# Fitting a nanobody to sporulation protein YqfC

The target is sporulation protein YqfC from Eubacteriales: MSSKKKPLYYKMTQAMEIPDDLTLGAVLVSLTGQEEAFIENYRGIIEYTDSRLMLATKTCKLEILGKHLVIMYYTSDELKVRGHIEQINYL

The starting binder is a nanobody (VHH): QLQLVESGGGLVQAGGSLRLSCTASGSNYDMGWFRQGPGKEREFVAYIFAKDGSIYYADSVKGRFTISRDNAKNTLYLQMNSLKSEDTAVYYCAALEPRGGTIDSVWGKGTRVTVSS

The site lies mostly on the target's β-strands, where Ile45, Ile46, Tyr48, Met54 and Ala56 offer nonpolar surface among charged residues such as Glu47 and Lys61. The binder covers it with framework residues, including Phe34 and Phe44, and with its CDR2 and CDR3 loops.

Numbering runs sequentially along each chain rather than by an antibody scheme, and residues below belong to the binder unless assigned to the target. Each round mutates the best design so far, the incumbent. All structures, gains, losses and ties are computed estimates, not measurements.

## Round 1: Ile103 to Pro, Ser105 to Gln

In CDR3, Ile103 rests against target Tyr48, while Ser105 hydrogen-bonds to that residue's backbone. The variant is predicted to bind far less avidly than the starting design. No reliable pose emerges, so neither mutation can be singled out.

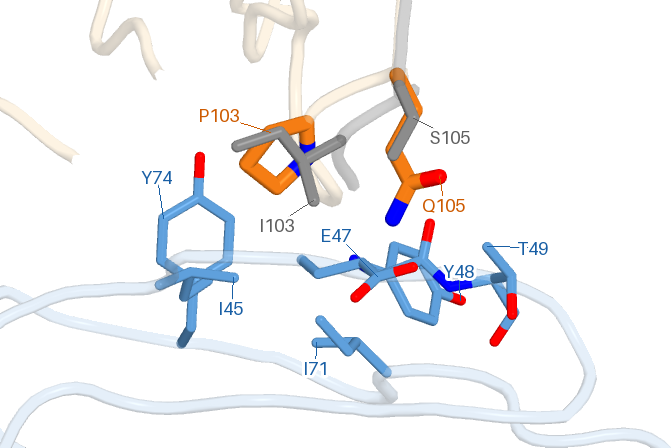
Ile103 to Pro and Ser105 to Gln are overlaid on the earlier pose near target Glu47 and Tyr48, with old side chains gray, new ones orange and target residues blue. Only one of the repeated predictions is pictured each time, with dashes for its possible hydrogen bonds; some don't hold up in repeat predictions, and the text doesn't count them.

## Round 2: Ser54 to Asp, Ile103 to Pro

Ser54 in CDR2 has no lasting partner, and Ile103 meets target Tyr48. Predicted binding worsens sharply. The complex is too uncertain to show why, and the starting design stays.

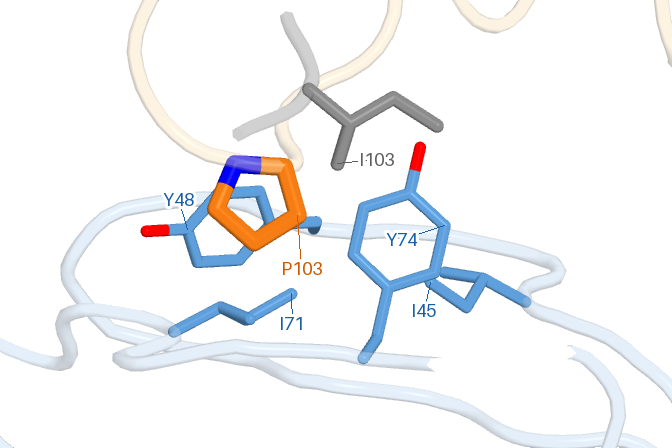
Ile103 to Pro is overlaid on the earlier pose near target Ile45, Tyr48 and Tyr74.

## Round 3: Pro98 to Phe, Ser105 to Phe

Pro98 in CDR3 grazes target Tyr74, and Ser105 bonds to the backbone of target Tyr48. These mutations are expected to make the nanobody bind far worse. It finds no convincing placement, perhaps because two added rings crowd the loop.

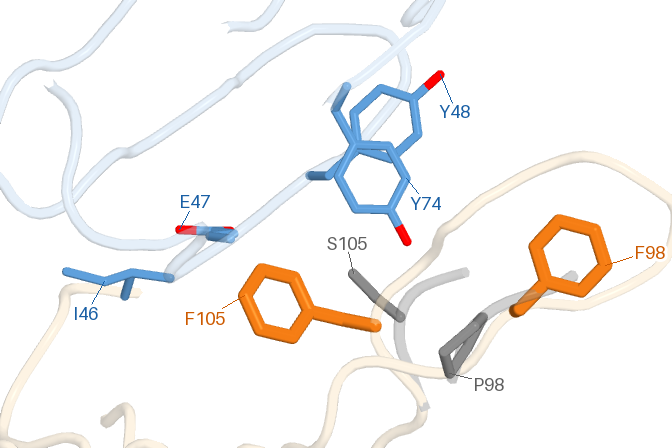
Pro98 to Phe and Ser105 to Phe are overlaid on the earlier pose near target Tyr48 and Tyr74.

## Round 4: Ser54 to Asp, Thr102 to Leu, Ser105 to Gln

Ser54 lacks a steady contact, Thr102 in CDR3 brushes target Tyr74, and Ser105 holds the backbone of target Tyr48. This variant is predicted to bind much less avidly than the incumbent. Its position is unresolved, leaving the cause open.

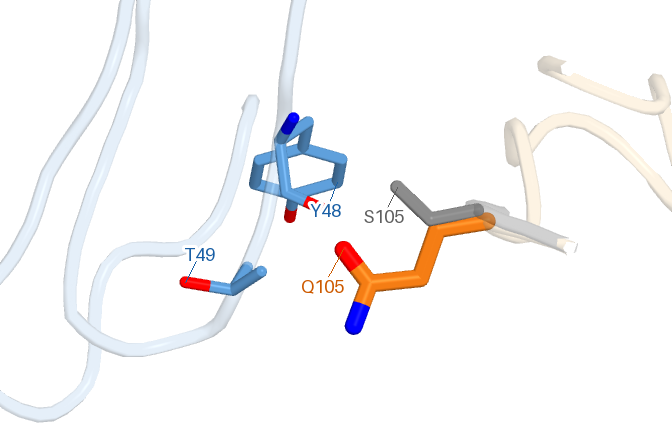
Ser105 to Gln is overlaid on the earlier pose beside target Tyr48 and Thr49.

## Round 5: Ile103 to Leu, Ser105 to Arg

Both original residues engage target Tyr48. Computed binding worsens greatly, and the starting design remains the incumbent. There is no dependable pose, though disturbing both contacts at once may loosen CDR3.

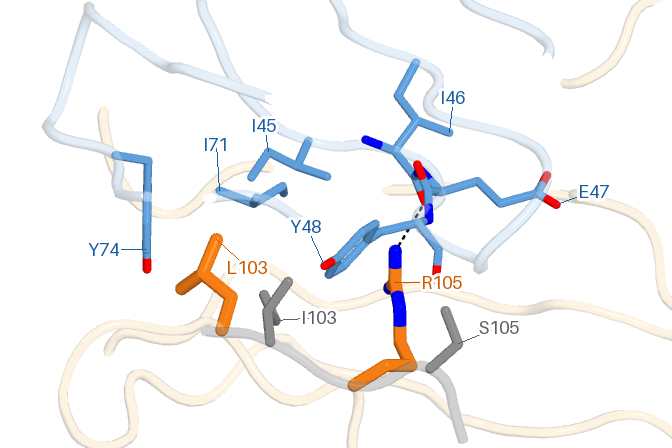
Ile103 to Leu and Ser105 to Arg appear near target Glu47, Tyr48 and Tyr74.

## Round 6: Pro98 to Val, Ile103 to Pro

Pro98 skims target Tyr74, and Ile103 leans on target Tyr48. The pair is predicted to make the nanobody bind better, and both mutations carry forward.

Val98 still only skims target Tyr74, but Pro103 nestles against target Ile45, Tyr48 and Tyr74. Ser105 gains a backbone-to-backbone hydrogen bond with target Tyr48, Tyr47 bonds to the backbone of target Ile46, and Trp107 meets target Glu47. Relocating the proline may reshape CDR3 to fit this nonpolar patch. Pro103 also appears in two losing variants, so its value seems to depend on its companions.

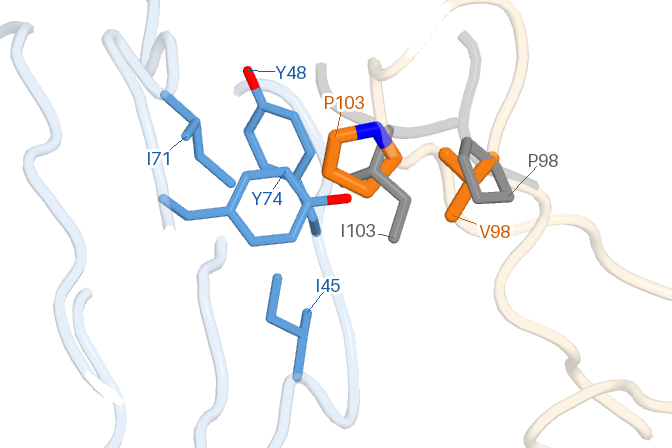
Ile103 to Pro and Pro98 to Val appear with target Ile45, Tyr48, Ile71 and Tyr74.

## Round 7: Tyr47 to Pro, Leu96 to Ile

Tyr47, at the start of CDR2, lies against target Ile46 and bonds to its backbone. Leu96 in CDR3 touches target Ile45. The variant is expected to bind far less avidly than the incumbent. No credible pose results; proline cannot supply tyrosine's hydrogen bond and may distort the binder's strand.

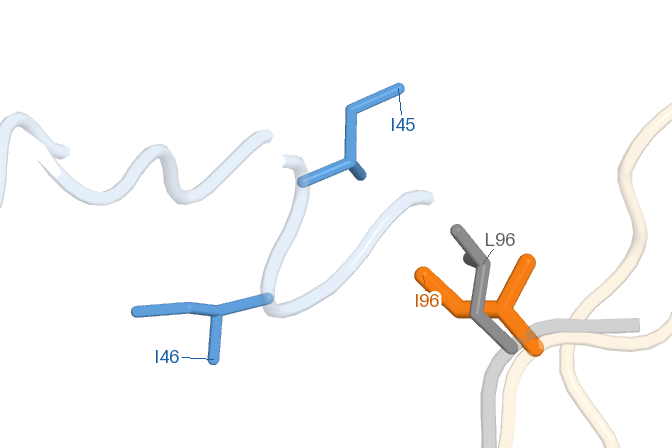
Leu96 to Ile is overlaid on the earlier pose near target Ile45 and Ile46.

## Round 8: Phe49 to Leu, Ser54 to Asp, Ser105 to Gln

Phe49 in CDR2 covers target Gly44, Ile45, Ile46 and Ala56. Ser54 has no regular partner, and Ser105 bonds to the backbone of target Tyr48. Predicted binding improves, and all three mutations join the incumbent.

Leu49 lies against target Arg43 and Ala56, while Asp54 and the existing Asp52 form salt bridges with that arginine. Gln105 bonds to the backbones of target Ile46 and Tyr48 and rests on target Glu47, which Trp107 releases. Tyr47 moves its hydrogen bond to the backbone of target Ile45, and Arg42 loses one to target Arg52.

Charge pairing and glutamine's longer reach plausibly help. Asp54 and Gln105 both occur in earlier losses, so they may need the smaller Leu49 or the altered CDR3.

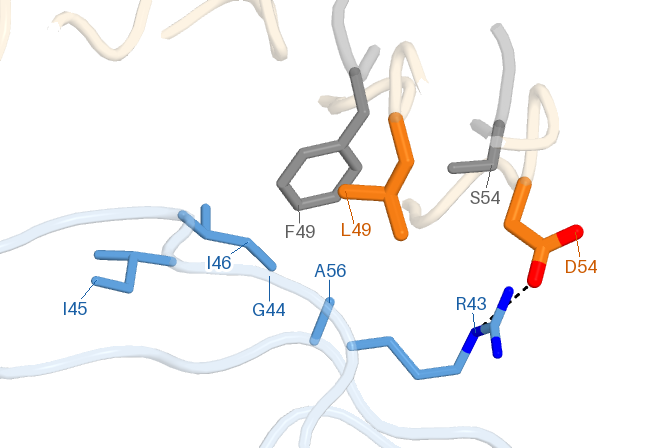
Phe49 to Leu and Ser54 to Asp appear with target Arg43, Ile46 and Ala56.

## Round 9: Asp54 to Ser, Val98 to Lys, Gln105 to Leu

Asp54 pairs with target Arg43, Val98 grazes target Tyr74, and Gln105 bonds to the target backbone. The mutations are predicted to make binding far worse.

The pose shifts. Lys98 settles against target Tyr74, but Ser54 hardly reaches target Arg43, and Leu105 only brushes target Ile46. The lost salt bridge and hydrogen bonds probably outweigh the new packing.

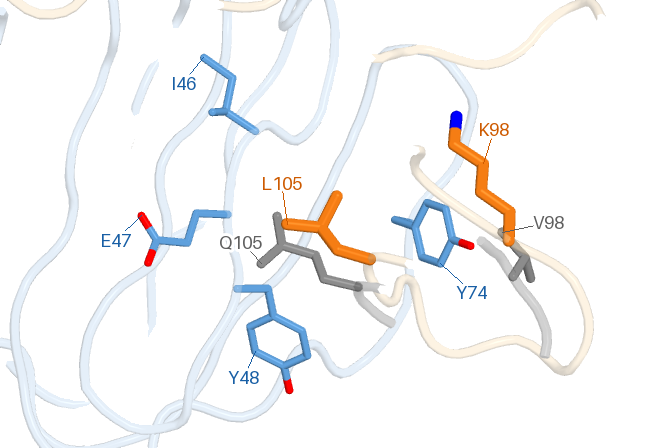
Gln105 to Leu and Val98 to Lys appear with target Ile46, Tyr48 and Tyr74.

## Round 10: Leu49 to Tyr, Tyr56 to Gln

Leu49 touches target Arg43 and Ala56. Tyr56, at the far end of CDR2, spans target Ala56, Thr57 and Lys61 and bonds to the threonine's backbone. The variant is expected to bind much less avidly than the incumbent. It has no clear pose; crowding at 49 and loss of the ring at 56 are both possible causes.

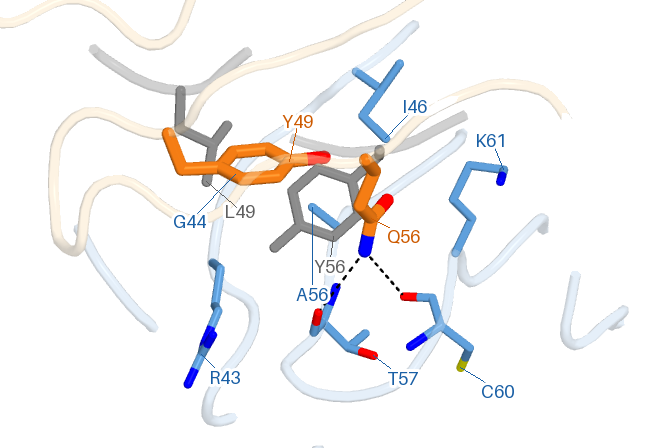
Tyr56 to Gln and Leu49 to Tyr appear with target Arg43, Ala56, Thr57 and Lys61.

## Round 11: Tyr47 to Gln, Tyr56 to Asn

Each tyrosine combines packing with a backbone hydrogen bond, Tyr47 to target Ile45 and Tyr56 to target Thr57. Modelled binding worsens steeply. The binder cannot be placed reliably, perhaps because small amides replace the rings' broad surfaces poorly.

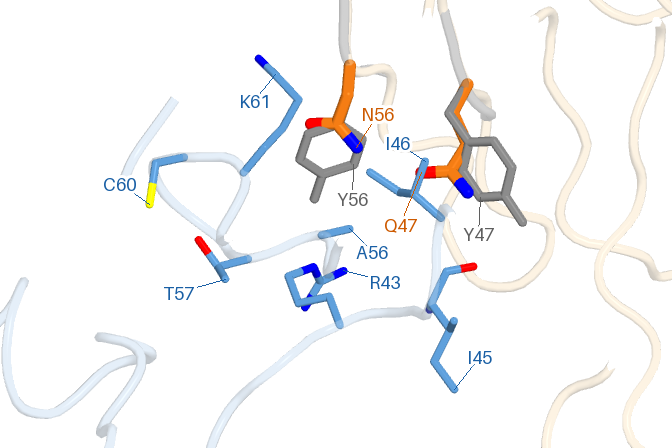
Tyr56 to Asn and Tyr47 to Gln are overlaid on the earlier pose near target Ile45, Ile46 and Thr57.

## Round 12: Tyr56 to Leu, Leu96 to Trp

Tyr56 grips the region around target Thr57, and Leu96 contacts target Ile45. The pair is predicted to make the nanobody bind far worse. The pose is uncertain, but leucine lacks the hydrogen-bonding hydroxyl and tryptophan may be too bulky.

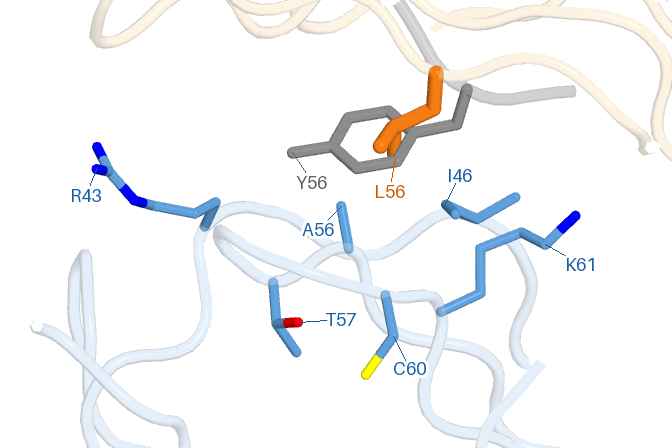
Tyr56 to Leu appears with target Ala56, Thr57 and Lys61.

## Round 13: Gly100 to Arg, Asp104 to Ser

Neither CDR3 residue touches the target consistently. The variant is expected to bind about as well as the incumbent, which stays. The replacements also find no steady partner, which may explain the tie, although Tyr56 loses its packing against target Thr57.

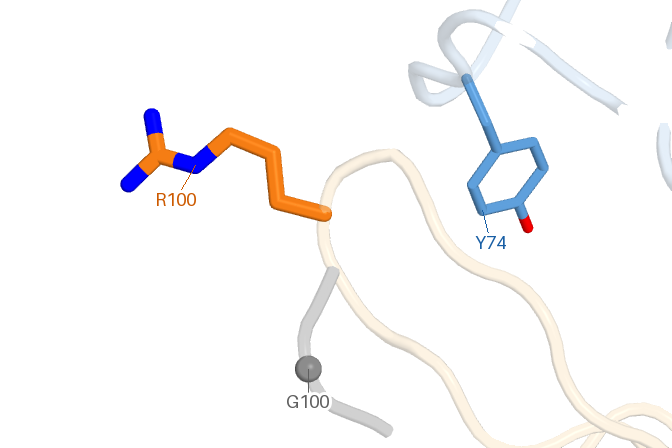
Gly100 to Arg appears near target Tyr74, with the old binder overlaid on the new pose.

## Round 14: Val98 to Pro, Gln105 to Arg

Val98 brushes target Tyr74, while Gln105 lies on target Glu47 and bonds to the backbone on either side. Predicted binding holds, and the incumbent is retained.

Pro98 makes no lasting contact, and Arg105 bonds to the backbones of target Ile45 and Ile46. Tyr56 gains contact with target Ile46 as Phe34 loses it. Another long hydrogen-bond donor can apparently serve at 105, and valine at 98 seems dispensable in this setting.

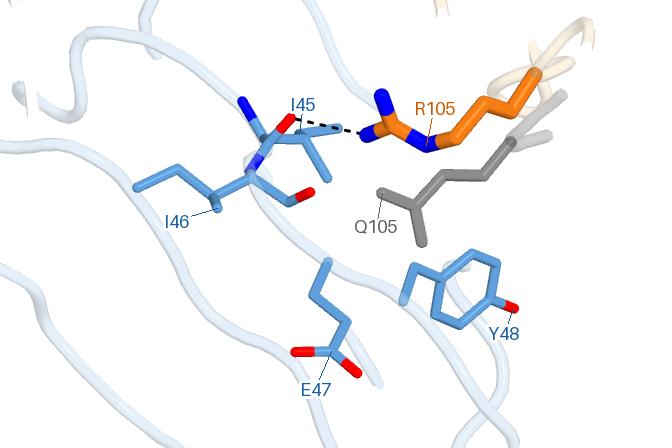
Gln105 to Arg appears beside target Ile45, Ile46, Glu47 and Tyr48.

## Round 15: Asp52 to Met, Tyr56 to Gln, Gln105 to Trp

Asp52 in CDR2 pairs with target Arg43, and the other two residues both pack and bond to the target backbone. The mutations are computed to make binding far worse. No trustworthy pose remains, plausibly because three separate anchors change together.

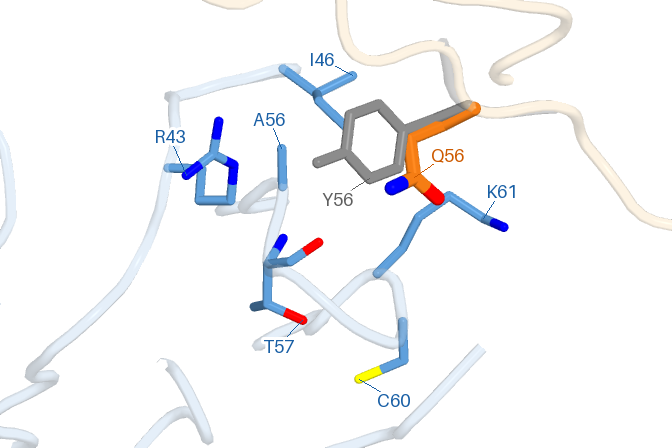
Tyr56 to Gln is overlaid on the earlier pose near target Ala56, Thr57 and Lys61.

## Round 16: Gly100 to Arg, Thr102 to Leu

Gly100 has no stable contact, and Thr102 just reaches target Tyr74. The variant is predicted to bind more avidly than the incumbent and replaces it.

Arg100 stays unpaired, while Leu102 lightly touches target Ile71, Met72 and Tyr73. Tyr56 trades packing against target Thr57 for target Ile46. The tie involving Arg100 in round 13 hints that leucine's nonpolar surface helps, but neither mutation is tested alone, and such faint contacts explain little.

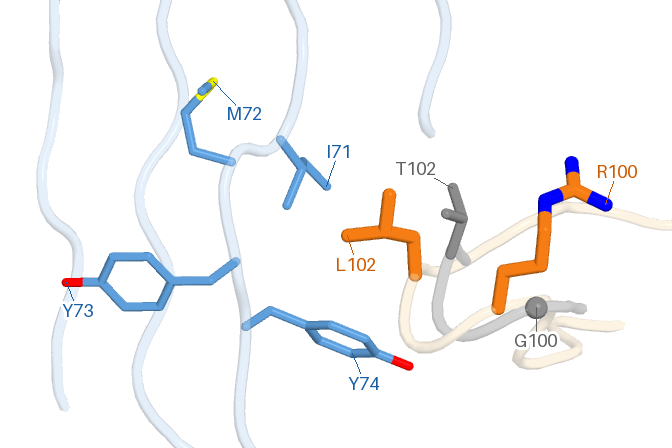
Thr102 to Leu and Gly100 to Arg appear with target Ile71, Met72, Tyr73 and Tyr74.

## Round 17: Leu49 to Phe, Tyr56 to Phe

Leu49 meets target Arg43 and Ala56. Tyr56 covers target Ile46, Ala56 and Lys61 and bonds to the backbone of target Thr57. Predicted binding worsens, and the incumbent stands.

Phe49 contacts target Gly44, Ile45 and Ala56, while Phe56 keeps only target Ala56. Tyr47 loses its hold on target Ile45. The missing hydroxyl at 56 and displacement of Tyr47 by the larger Phe49 could both contribute.

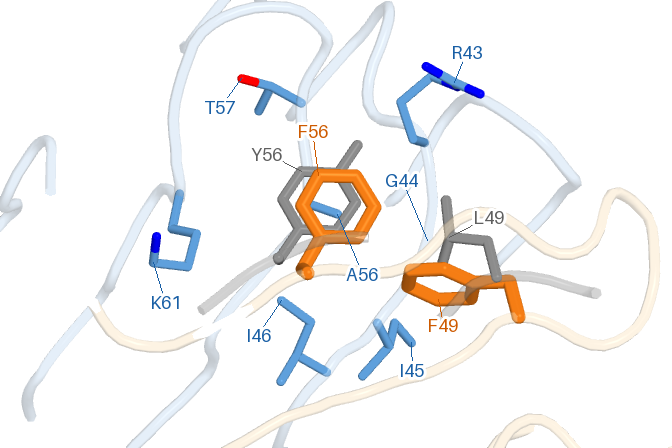
Tyr56 to Phe and Leu49 to Phe appear with target Gly44, Ile45, Ala56 and Thr57.

## The resulting design and what YqfC favors

The best design overall comes from round 16: QLQLVESGGGLVQAGGSLRLSCTASGSNYDMGWFRQGPGKEREFVAYILAKDGDIYYADSVKGRFTISRDNAKNTLYLQMNSLKSEDTAVYYCAALEVRRGLPDQVWGKGTRVTVSS

It carries Phe49 to Leu, Ser54 to Asp, Pro98 to Val, Gly100 to Arg, Thr102 to Leu, Ile103 to Pro and Ser105 to Gln. It is predicted to bind far better than the starting design, with moderate confidence in the modelled interface.

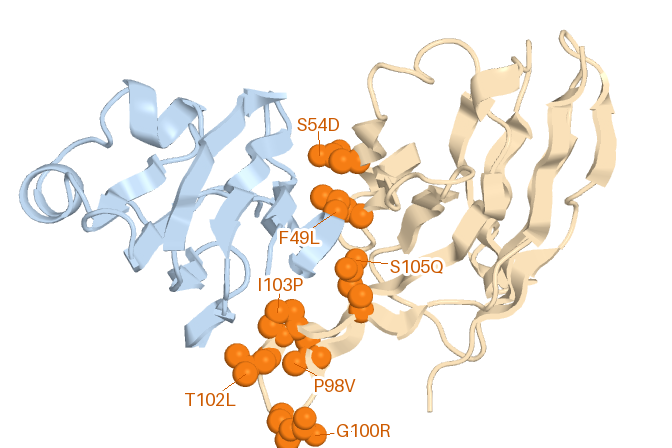
The final complex shows the target in pale blue and the binder in pale orange, with side chains that differ from the start as orange spheres.

The predictions favor a nonpolar cover over target Ile45 and Ile46, supplied by Phe34, Phe44, Tyr47, Tyr56 and Leu96. A compact Pro103 extends it to target Tyr48, Ile71 and Tyr74. They also favor hydrogen-bond donors that reach the target backbone: tyrosines at 47 and 56, and glutamine or possibly arginine at 105. Around target Arg43, the preferred arrangement is leucine at 49 with aspartates at 52 and 54. Positions 100 and 104 appear tolerant.

Variants that replace either tyrosine, or put a hydrophobic residue at 105, all fare worse in the predictions, though always alongside other mutations. The favored residues are best treated as a set, since Asp54, Pro103 and Gln105 each occur in losing combinations as well as winning ones.